The target is a YkgJ family cysteine cluster protein from Aminithiophilus ramosus: MDGPKSDKPWWWTGLKFECLGCGRCCRGEPGAIWFTEEEERMLAARIASNLEEFRRRYVTGRYGRPSIVEKANGECRLLDGATGRCTVYGLRPLQCRLFPFWPSLLASPRAWMEESRRCPGMNQGKEHSGEEIAALL

The starting design is an 84-residue minibinder: NPKLEKRRKFFEALHQEFNPKEFVREQFAAIERADPSLSASEAAAAVLRRLEEEFGLRGVLTDDDKRHLRRLIRYYIREARAQQ

A model of the two together, with the target as the first chain:
Amino acid sequence: MDGPKSDKPWWWTGLKFECLGCGRCCRGEPGAIWFTEEEERMLAARIASNLEEFRRRYVTGRYGRPSIVEKANGECRLLDGATGRCTVYGLRPLQCRLFPFWPSLLASPRAWMEESRRCPGMNQGKEHSGEEIAALL
Amino acid sequence: NPKLEKRRKFFEALHQEFNPKEFVREQFAAIERADPSLSASEAAAAVLRRLEEEFGLRGVLTDDDKRHLRRLIRYYIREARAQQ
């Protein structure tokens, strides 16, 4: 029987993560990549002539909200399949920038461990303190 | 419109607050125990119906929503089978 009465979450002592640029979060699992209006403007300015062109070439409706479209092979449109790297890494939507510090992955050690099997950057590299992680939530 | 709000709330939580993988694994385990010969596509359709019941989404999801959810569910089912 687990004891749920800690004032601190299981990750309070910190977790290690550093992105290794493997590309796995941009391929395989079907999903949606949400973005804000500000992120849309920044992406459009980087990779398109204007916002209308950006929307036409890179955006699709997914679950009633605009999302970055997938290539025909199912990968994120912004992934360079040859290198495995995001072509807009410095301008990634917040969803991608916060990974793996999502409430669902932080819900239990098991959820974190399962995702770490897919993402080689988890459990190594930079130490993120519990306070730092809490500020992201 | 209450259906649109329910739809919006469900998808806002997807992946971030709600872990669809765990739900899919639980439902797939039950389905597989009953009939291990089902294809990933058949099992995904069955899991989607259970998801609609669990989250009160009957009559709420568009055909496009269902198509994308079936793809996601099928991915998790294939992942689960590969790990077995």

The site on the target includes a loop from Gly28 to Trp34, a stretch of strand and loop from Gly61 to Glu70, and helical residues between Pro103 and Arg118. The binder approaches it mainly with helices 1 and 4. All structures and binding effects described here are computed predictions, not measurements.

In the starting design, binder Leu69 rests against target Tyr63, and binder Tyr76 touches and hydrogen-bonds to target Glu29. What consequence do L69S and Y76F, both in helix 4, have for binding?

Result: Predicted binding becomes much weaker, and the mutant cannot be placed reliably on the target. Lost hydrophobic bulk at 69 or the missing hydroxyl at 76 could be responsible.

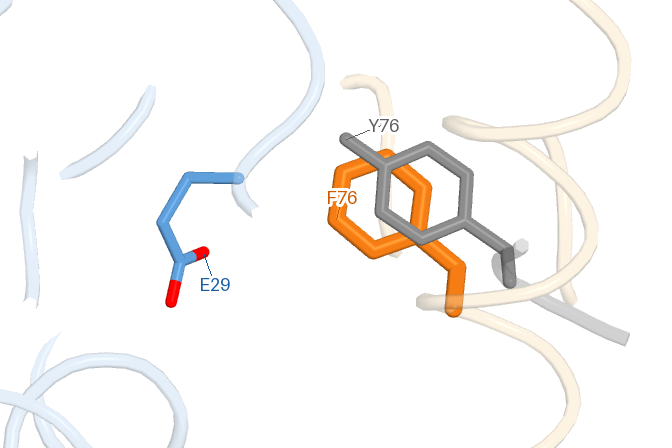
Y76F beside target Glu29, with the old side chain in gray, the new one in orange and target residues in blue. In every panel, a dashed line is a polar contact in that particular model; the text goes by what most predictions agree on, which may be fewer bonds.

Binder Glu17, in the loop after helix 1, touches target Pro103, while binder Leu72 in helix 4 lies against target Glu29 and Pro30. With E17K and L72I, is binding tightened or loosened?

Result: Greatly loosened, by the look of the prediction, which finds no dependable arrangement. The charge reversal or isoleucine's branched shape may be at fault, but the pair cannot be separated.

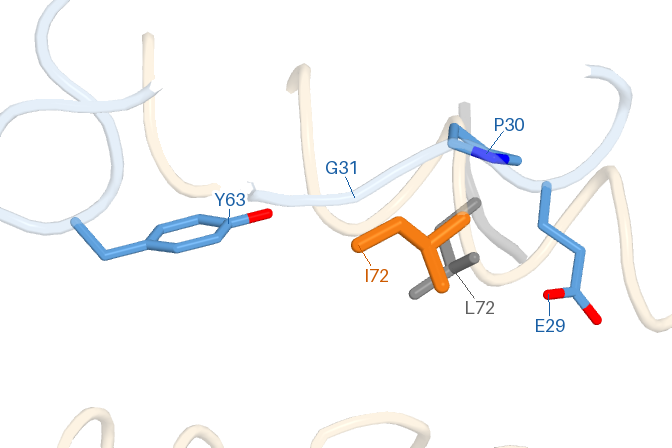
L72I with target Glu29, Pro30, Gly31 and Tyr63.

Suppose the starting design acquires only E17N, again changing the residue against target Pro103. Which direction would binding move?

Result: Downward, the model suggests. Asn17 only grazes target Pro103 and Ser104. Binder His15 reaches target Trp34 but loses its backbone hydrogen bond to target Ser104, and binder Leu14 and Asp65 leave target Tyr63. Those losses probably outweigh the gain.

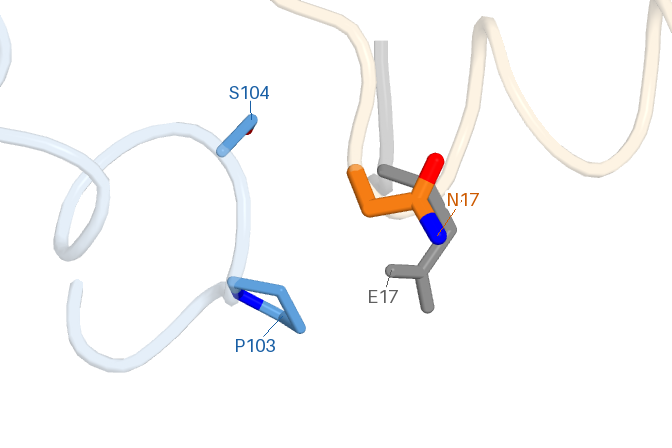
E17N with target Pro103 and Ser104.

E17G removes the side chain that touches target Pro103 altogether. Is this mutant better, worse or the same at binding?

Result: Better, as computed, so it becomes the best design so far. Gly17 has little contact, and the backbone hydrogen bonds to target Ser104 disappear. However, binder His15 meets target Trp34 and hydrogen-bonds to target Arg65, which also forms a salt bridge with binder Glu12. Glycine's flexibility may let helix 1 settle in a way asparagine does not.

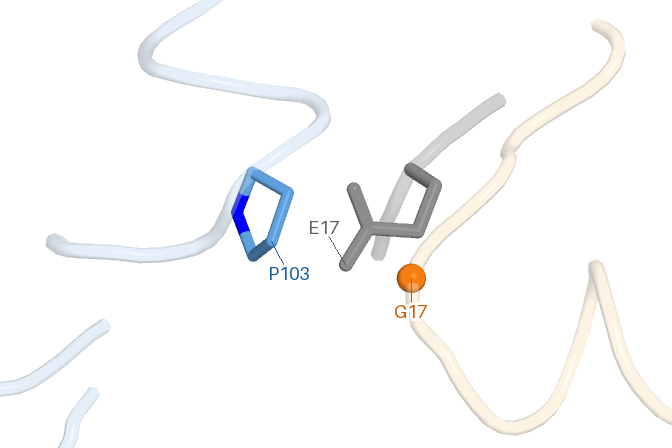
E17G beside target Pro103.

Binder His15 in helix 1 now touches target Trp34 and Arg65, hydrogen-bonding to that arginine and to the backbone of target Tyr63. Binder His68 in helix 4 touches target Arg62 and Tyr63, hydrogen-bonding to the former. What do H15N and H68F do to binding?

Result: It is predicted to become far weaker, with no trustworthy placement. Asparagine is smaller than histidine, and phenylalanine's ring lacks its hydrogen-bonding nitrogens, so either could plausibly disrupt these contacts.

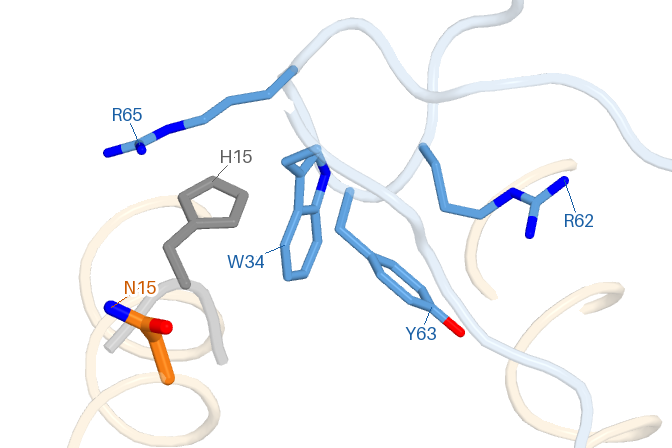
H15N laid onto the earlier design's pose, with target Trp34, Arg62, Tyr63 and Arg65.

Binder Phe11 in helix 1 lies against target Tyr63 and Gly64, and binder Lys21 in helix 2 forms a salt bridge with target Glu114. Do F11E and K21R tighten or loosen binding?

Result: They tighten it in the model, and both are kept. Glu11 still touches target Tyr63, while Arg21 bridges target Glu29 as well as Glu114. Binder Asp65 gains contact with target Tyr63, including a hydrogen bond to its backbone, though binder Leu69 loses its packing there. Arginine's broad charged tip may suit two acidic partners, but neither mutation is tested alone.

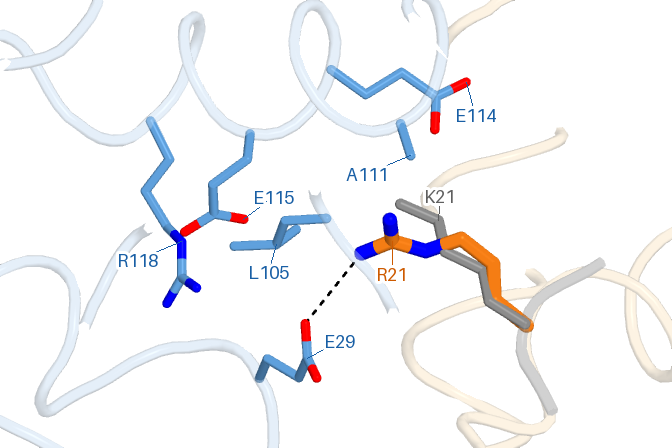
K21R with target Glu29, Leu105, Ala111, Glu114, Glu115 and Arg118.

In helix 4, binder Leu72 still lies against target Glu29 and Pro30, and binder Tyr76 hydrogen-bonds to that glutamate. If the best design so far acquires L72K and Y76L, which way would binding move?

Result: Upward, according to the prediction, and both mutations carry forward. Lys72 preserves the packing, adding a salt bridge to target Glu29 and a hydrogen bond to the backbone of target Pro30. Leu76 touches target Glu29 without hydrogen-bonding, and binder Glu79 gains a salt bridge to target Arg118. Lysine's long stem and charged tip may suit this acidic loop, though the credit belongs to the pair.

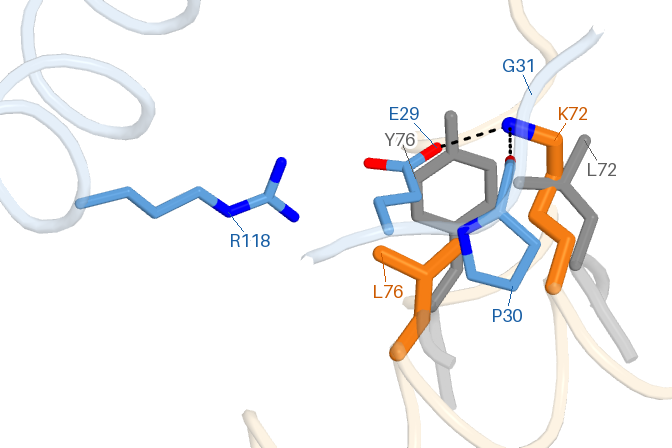
L72K and Y76L with target Glu29, Pro30, Gly31 and Arg118.

Binder His68 now nestles among target Pro30, Gly31, Arg62 and Tyr63, hydrogen-bonding to target Tyr63 and Glu70. Is the H68D mutant better, worse or the same?

Result: Far worse, as modelled, with no reliable position on the target. Aspartate probably fills too little space and brings a negative charge close to target Glu70.

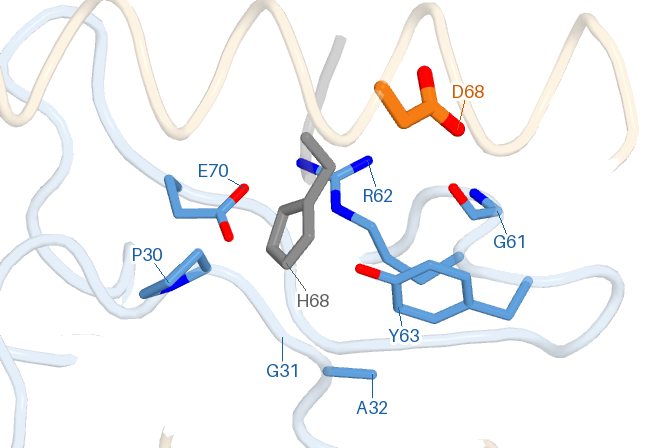
H68D with target Pro30, Gly31, Ala32, Gly61, Arg62, Tyr63 and Glu70.

Binder Leu14 in helix 1 touches target Tyr63. Binder Asp65 in helix 4 touches target Arg62 and Tyr63 and hydrogen-bonds with the latter. What consequence do L14V and D65G have?

Result: Computed binding weakens sharply, and the complex becomes uncertain. Both mutations remove material around target Tyr63, and glycine may also destabilize the helix. Their separate effects are unknown.

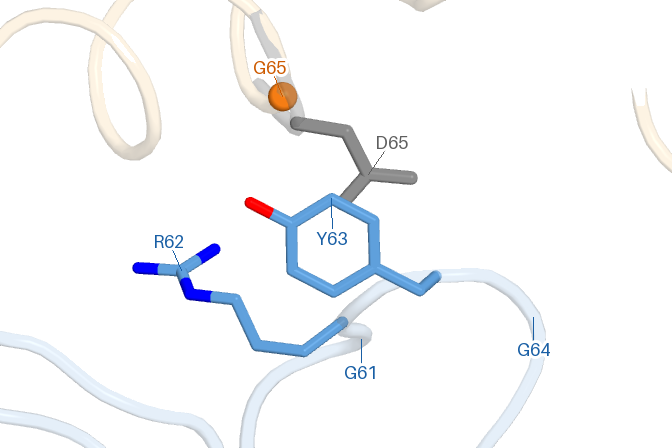
D65G laid onto the earlier design's pose, with target Gly61, Arg62, Tyr63 and Gly64.

Binder His15 and His68 both hydrogen-bond to target Tyr63, with the first also bonding to target Arg65 and the second to target Glu70. With H15D and H68L, is binding tightened or loosened?

Result: Much loosened, the prediction indicates, with no convincing placement. Aspartate might seem suited to a nearby arginine, but it lacks histidine's ring, and leucine's side chain cannot hydrogen-bond. Either shortcoming could matter.

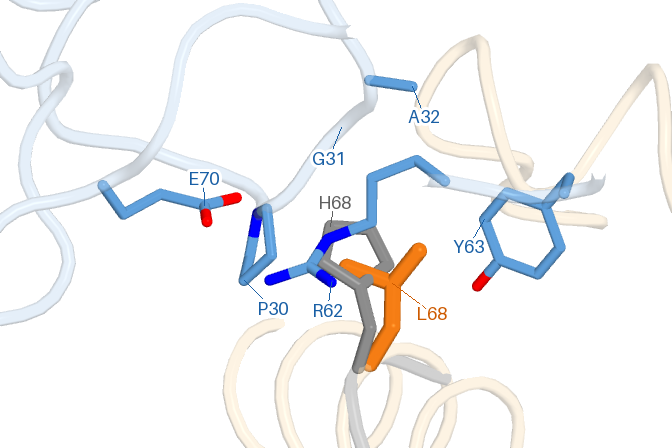
H68L laid onto the earlier design's pose, with target Pro30, Gly31, Ala32, Arg62, Tyr63 and Glu70.

Suppose H15F alone replaces the binder histidine that sits against target Trp34 and Arg65. Which direction would binding move?

Result: Steeply downward in the model. Phe15 makes no lasting target contact, and the salt bridge from binder Glu12 to target Arg65 disappears. A ring alone seems insufficient, suggesting that histidine's hydrogen bonds help hold helix 1 in place.

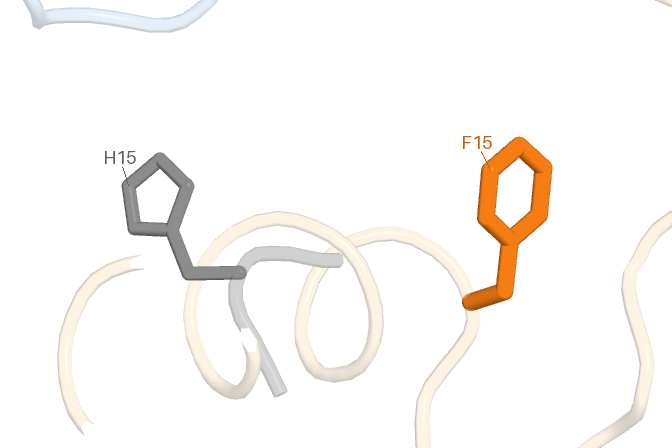
H15F, with the earlier binder laid onto the mutant's pose and no target residues drawn.

H68G removes the binder side chain lying among target Pro30, Gly31, Arg62 and Tyr63. Is this mutant better, worse or the same as the best design so far?

Result: Much worse, by prediction. Gly68 only brushes target Arg62 and Glu70, the binder shifts, and its Glu12 loses the salt bridge to target Arg65. Together with H68D, this suggests that the histidine anchors the binder through both shape and hydrogen bonding.

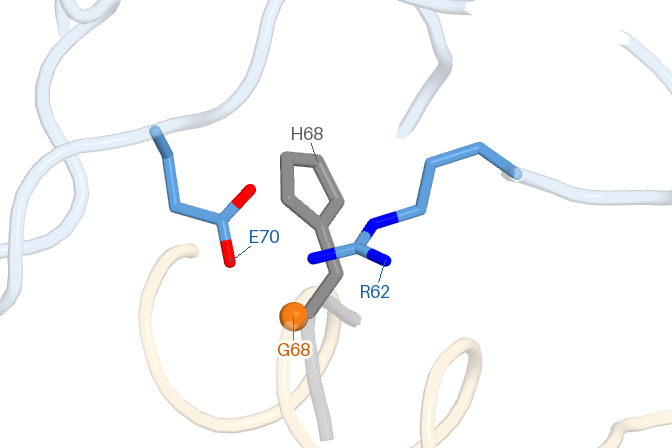
H68G, with the earlier binder laid onto the mutant's pose, beside target Arg62 and Glu70.

Binder Phe10 in helix 1 has no persistent target contact. Binder Arg21 now bridges target Glu29 and Glu115, close to the like charge of target Arg118. What do F10Q and R21K do to binding?

Result: Predicted binding becomes far weaker. Gln10 also stays clear of the target, and Lys21 keeps both bridges, so these contacts do not explain the drop. Binder Glu11 and Glu12 lose their partners, target Tyr63 and Arg65, perhaps because Phe10 helped position helix 1.

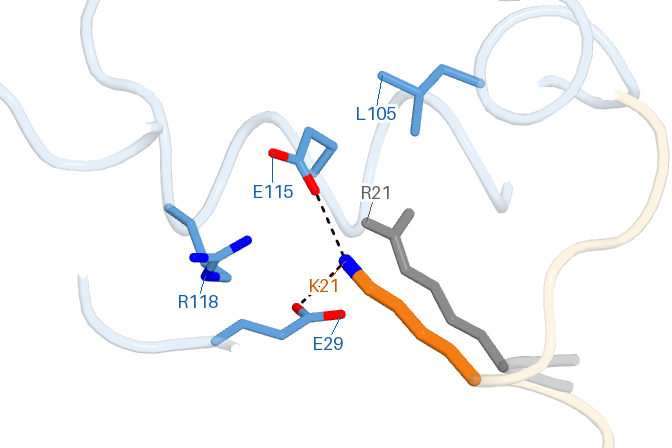
R21K with target Glu29, Leu105, Glu115 and Arg118.

Binder Arg25 in helix 2 forms a salt bridge with target Glu114, and binder Arg71 in helix 4 forms one with target Glu70. They also lie near target Arg118 and Arg62, respectively. Do R25S and R71L tighten or loosen binding?

Result: They loosen it greatly in the computed complex. Ser25 has no stable target contact, and Leu71 rests against target Pro30. Losing two salt bridges probably costs more than relieving the nearby repulsions gains.

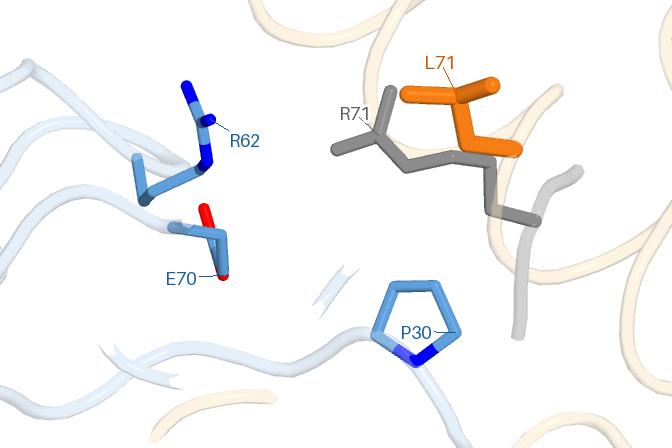
R71L with target Pro30, Arg62 and Glu70.

If R21E reverses the binder charge that bridges target Glu29 and Glu115 beside target Arg118, which way would binding move?

Result: Downward, the model suggests. Glu21 gains a salt bridge to target Arg118 but faces the like charges of target Glu29 and Glu114. Binder Lys72 also loses its hydrogen bond to target Pro30. This mostly acidic patch appears to prefer a positive partner.

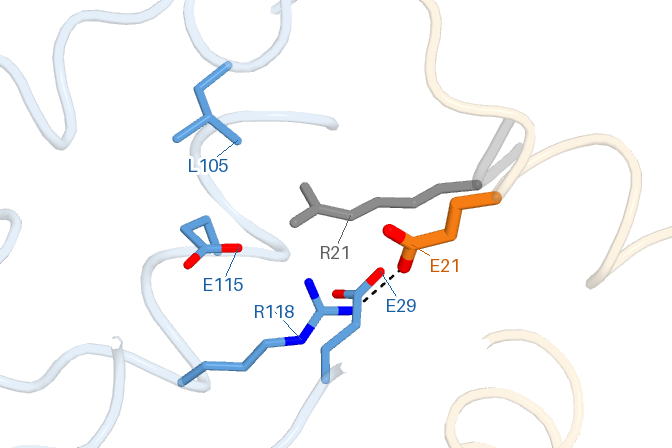
R21E with target Glu29, Leu105, Glu115 and Arg118.

Binder Glu79 in helix 4 forms a salt bridge with target Arg118. Is the E79D mutant better, worse or the same?

Result: About the same, as predicted, and the mutation is not kept. Asp79 pairs with target Arg117 instead, and binder Leu76 loses contact with target Glu29. Two neighboring arginines seem to accommodate either length of acidic side chain.

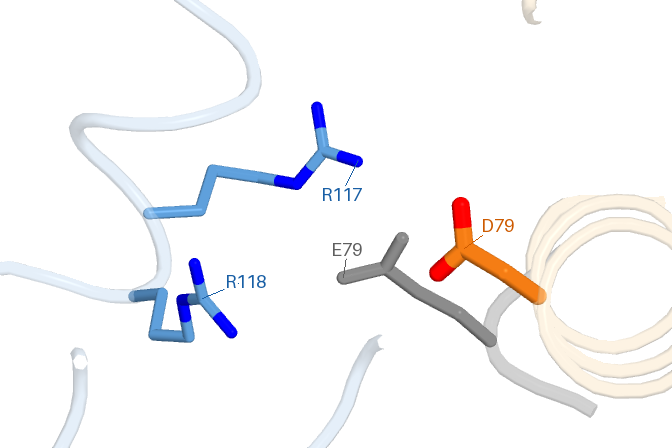
E79D with target Arg117 and Arg118.

The best design overall carries F11E, E17G, K21R, L72K and Y76L. It is predicted to bind far better than the starting design, with a confidently modelled interface.

Its sequence is: NPKLEKRRKFEEALHQGFNPREFVREQFAAIERADPSLSASEAAAAVLRRLEEEFGLRGVLTDDDKRHLRRKIRYLIREARAQQ

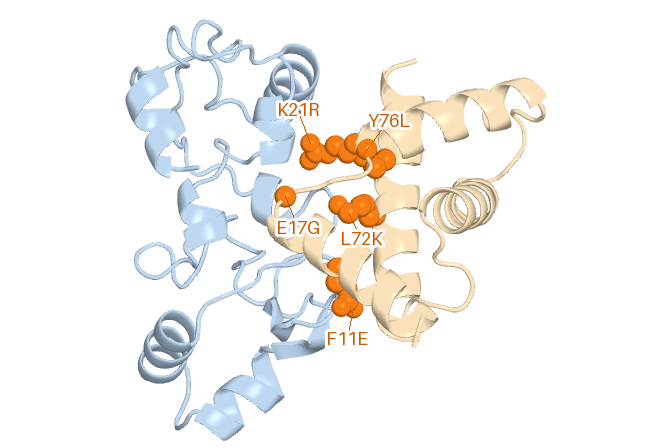
The whole final complex, with the target in pale blue, the binder in pale orange and side chains that differ from the start as orange spheres.

The predictions favor a binder that holds the region around target Tyr63 with two histidines. Binder His15 meets target Trp34 and Arg65, while binder His68 fits between target Pro30, Arg62 and Glu70. Every tested replacement of either, alone or paired, is predicted to bind far worse. Binder Leu14 and Asp65 add packing around the tyrosine, and binder Glu12 supplies an acidic partner for target Arg65. At binder position 17, glycine is favored over glutamate or asparagine.

Around this center, the predictions favor complementary charges: binder Arg21 and Lys72 toward target Glu29, binder Arg25 toward target Glu114, and binder Arg71 toward target Glu70. Much of that evidence comes from paired mutations. Binder Tyr75 and Leu76 cover the target loop around Glu29, and position 79 accepts either acidic residue. The changes to avoid, on these predictions, are replacing the histidines, making position 21 acidic, shrinking Leu14 and Asp65 together, and removing the arginines at 25 and 71 together.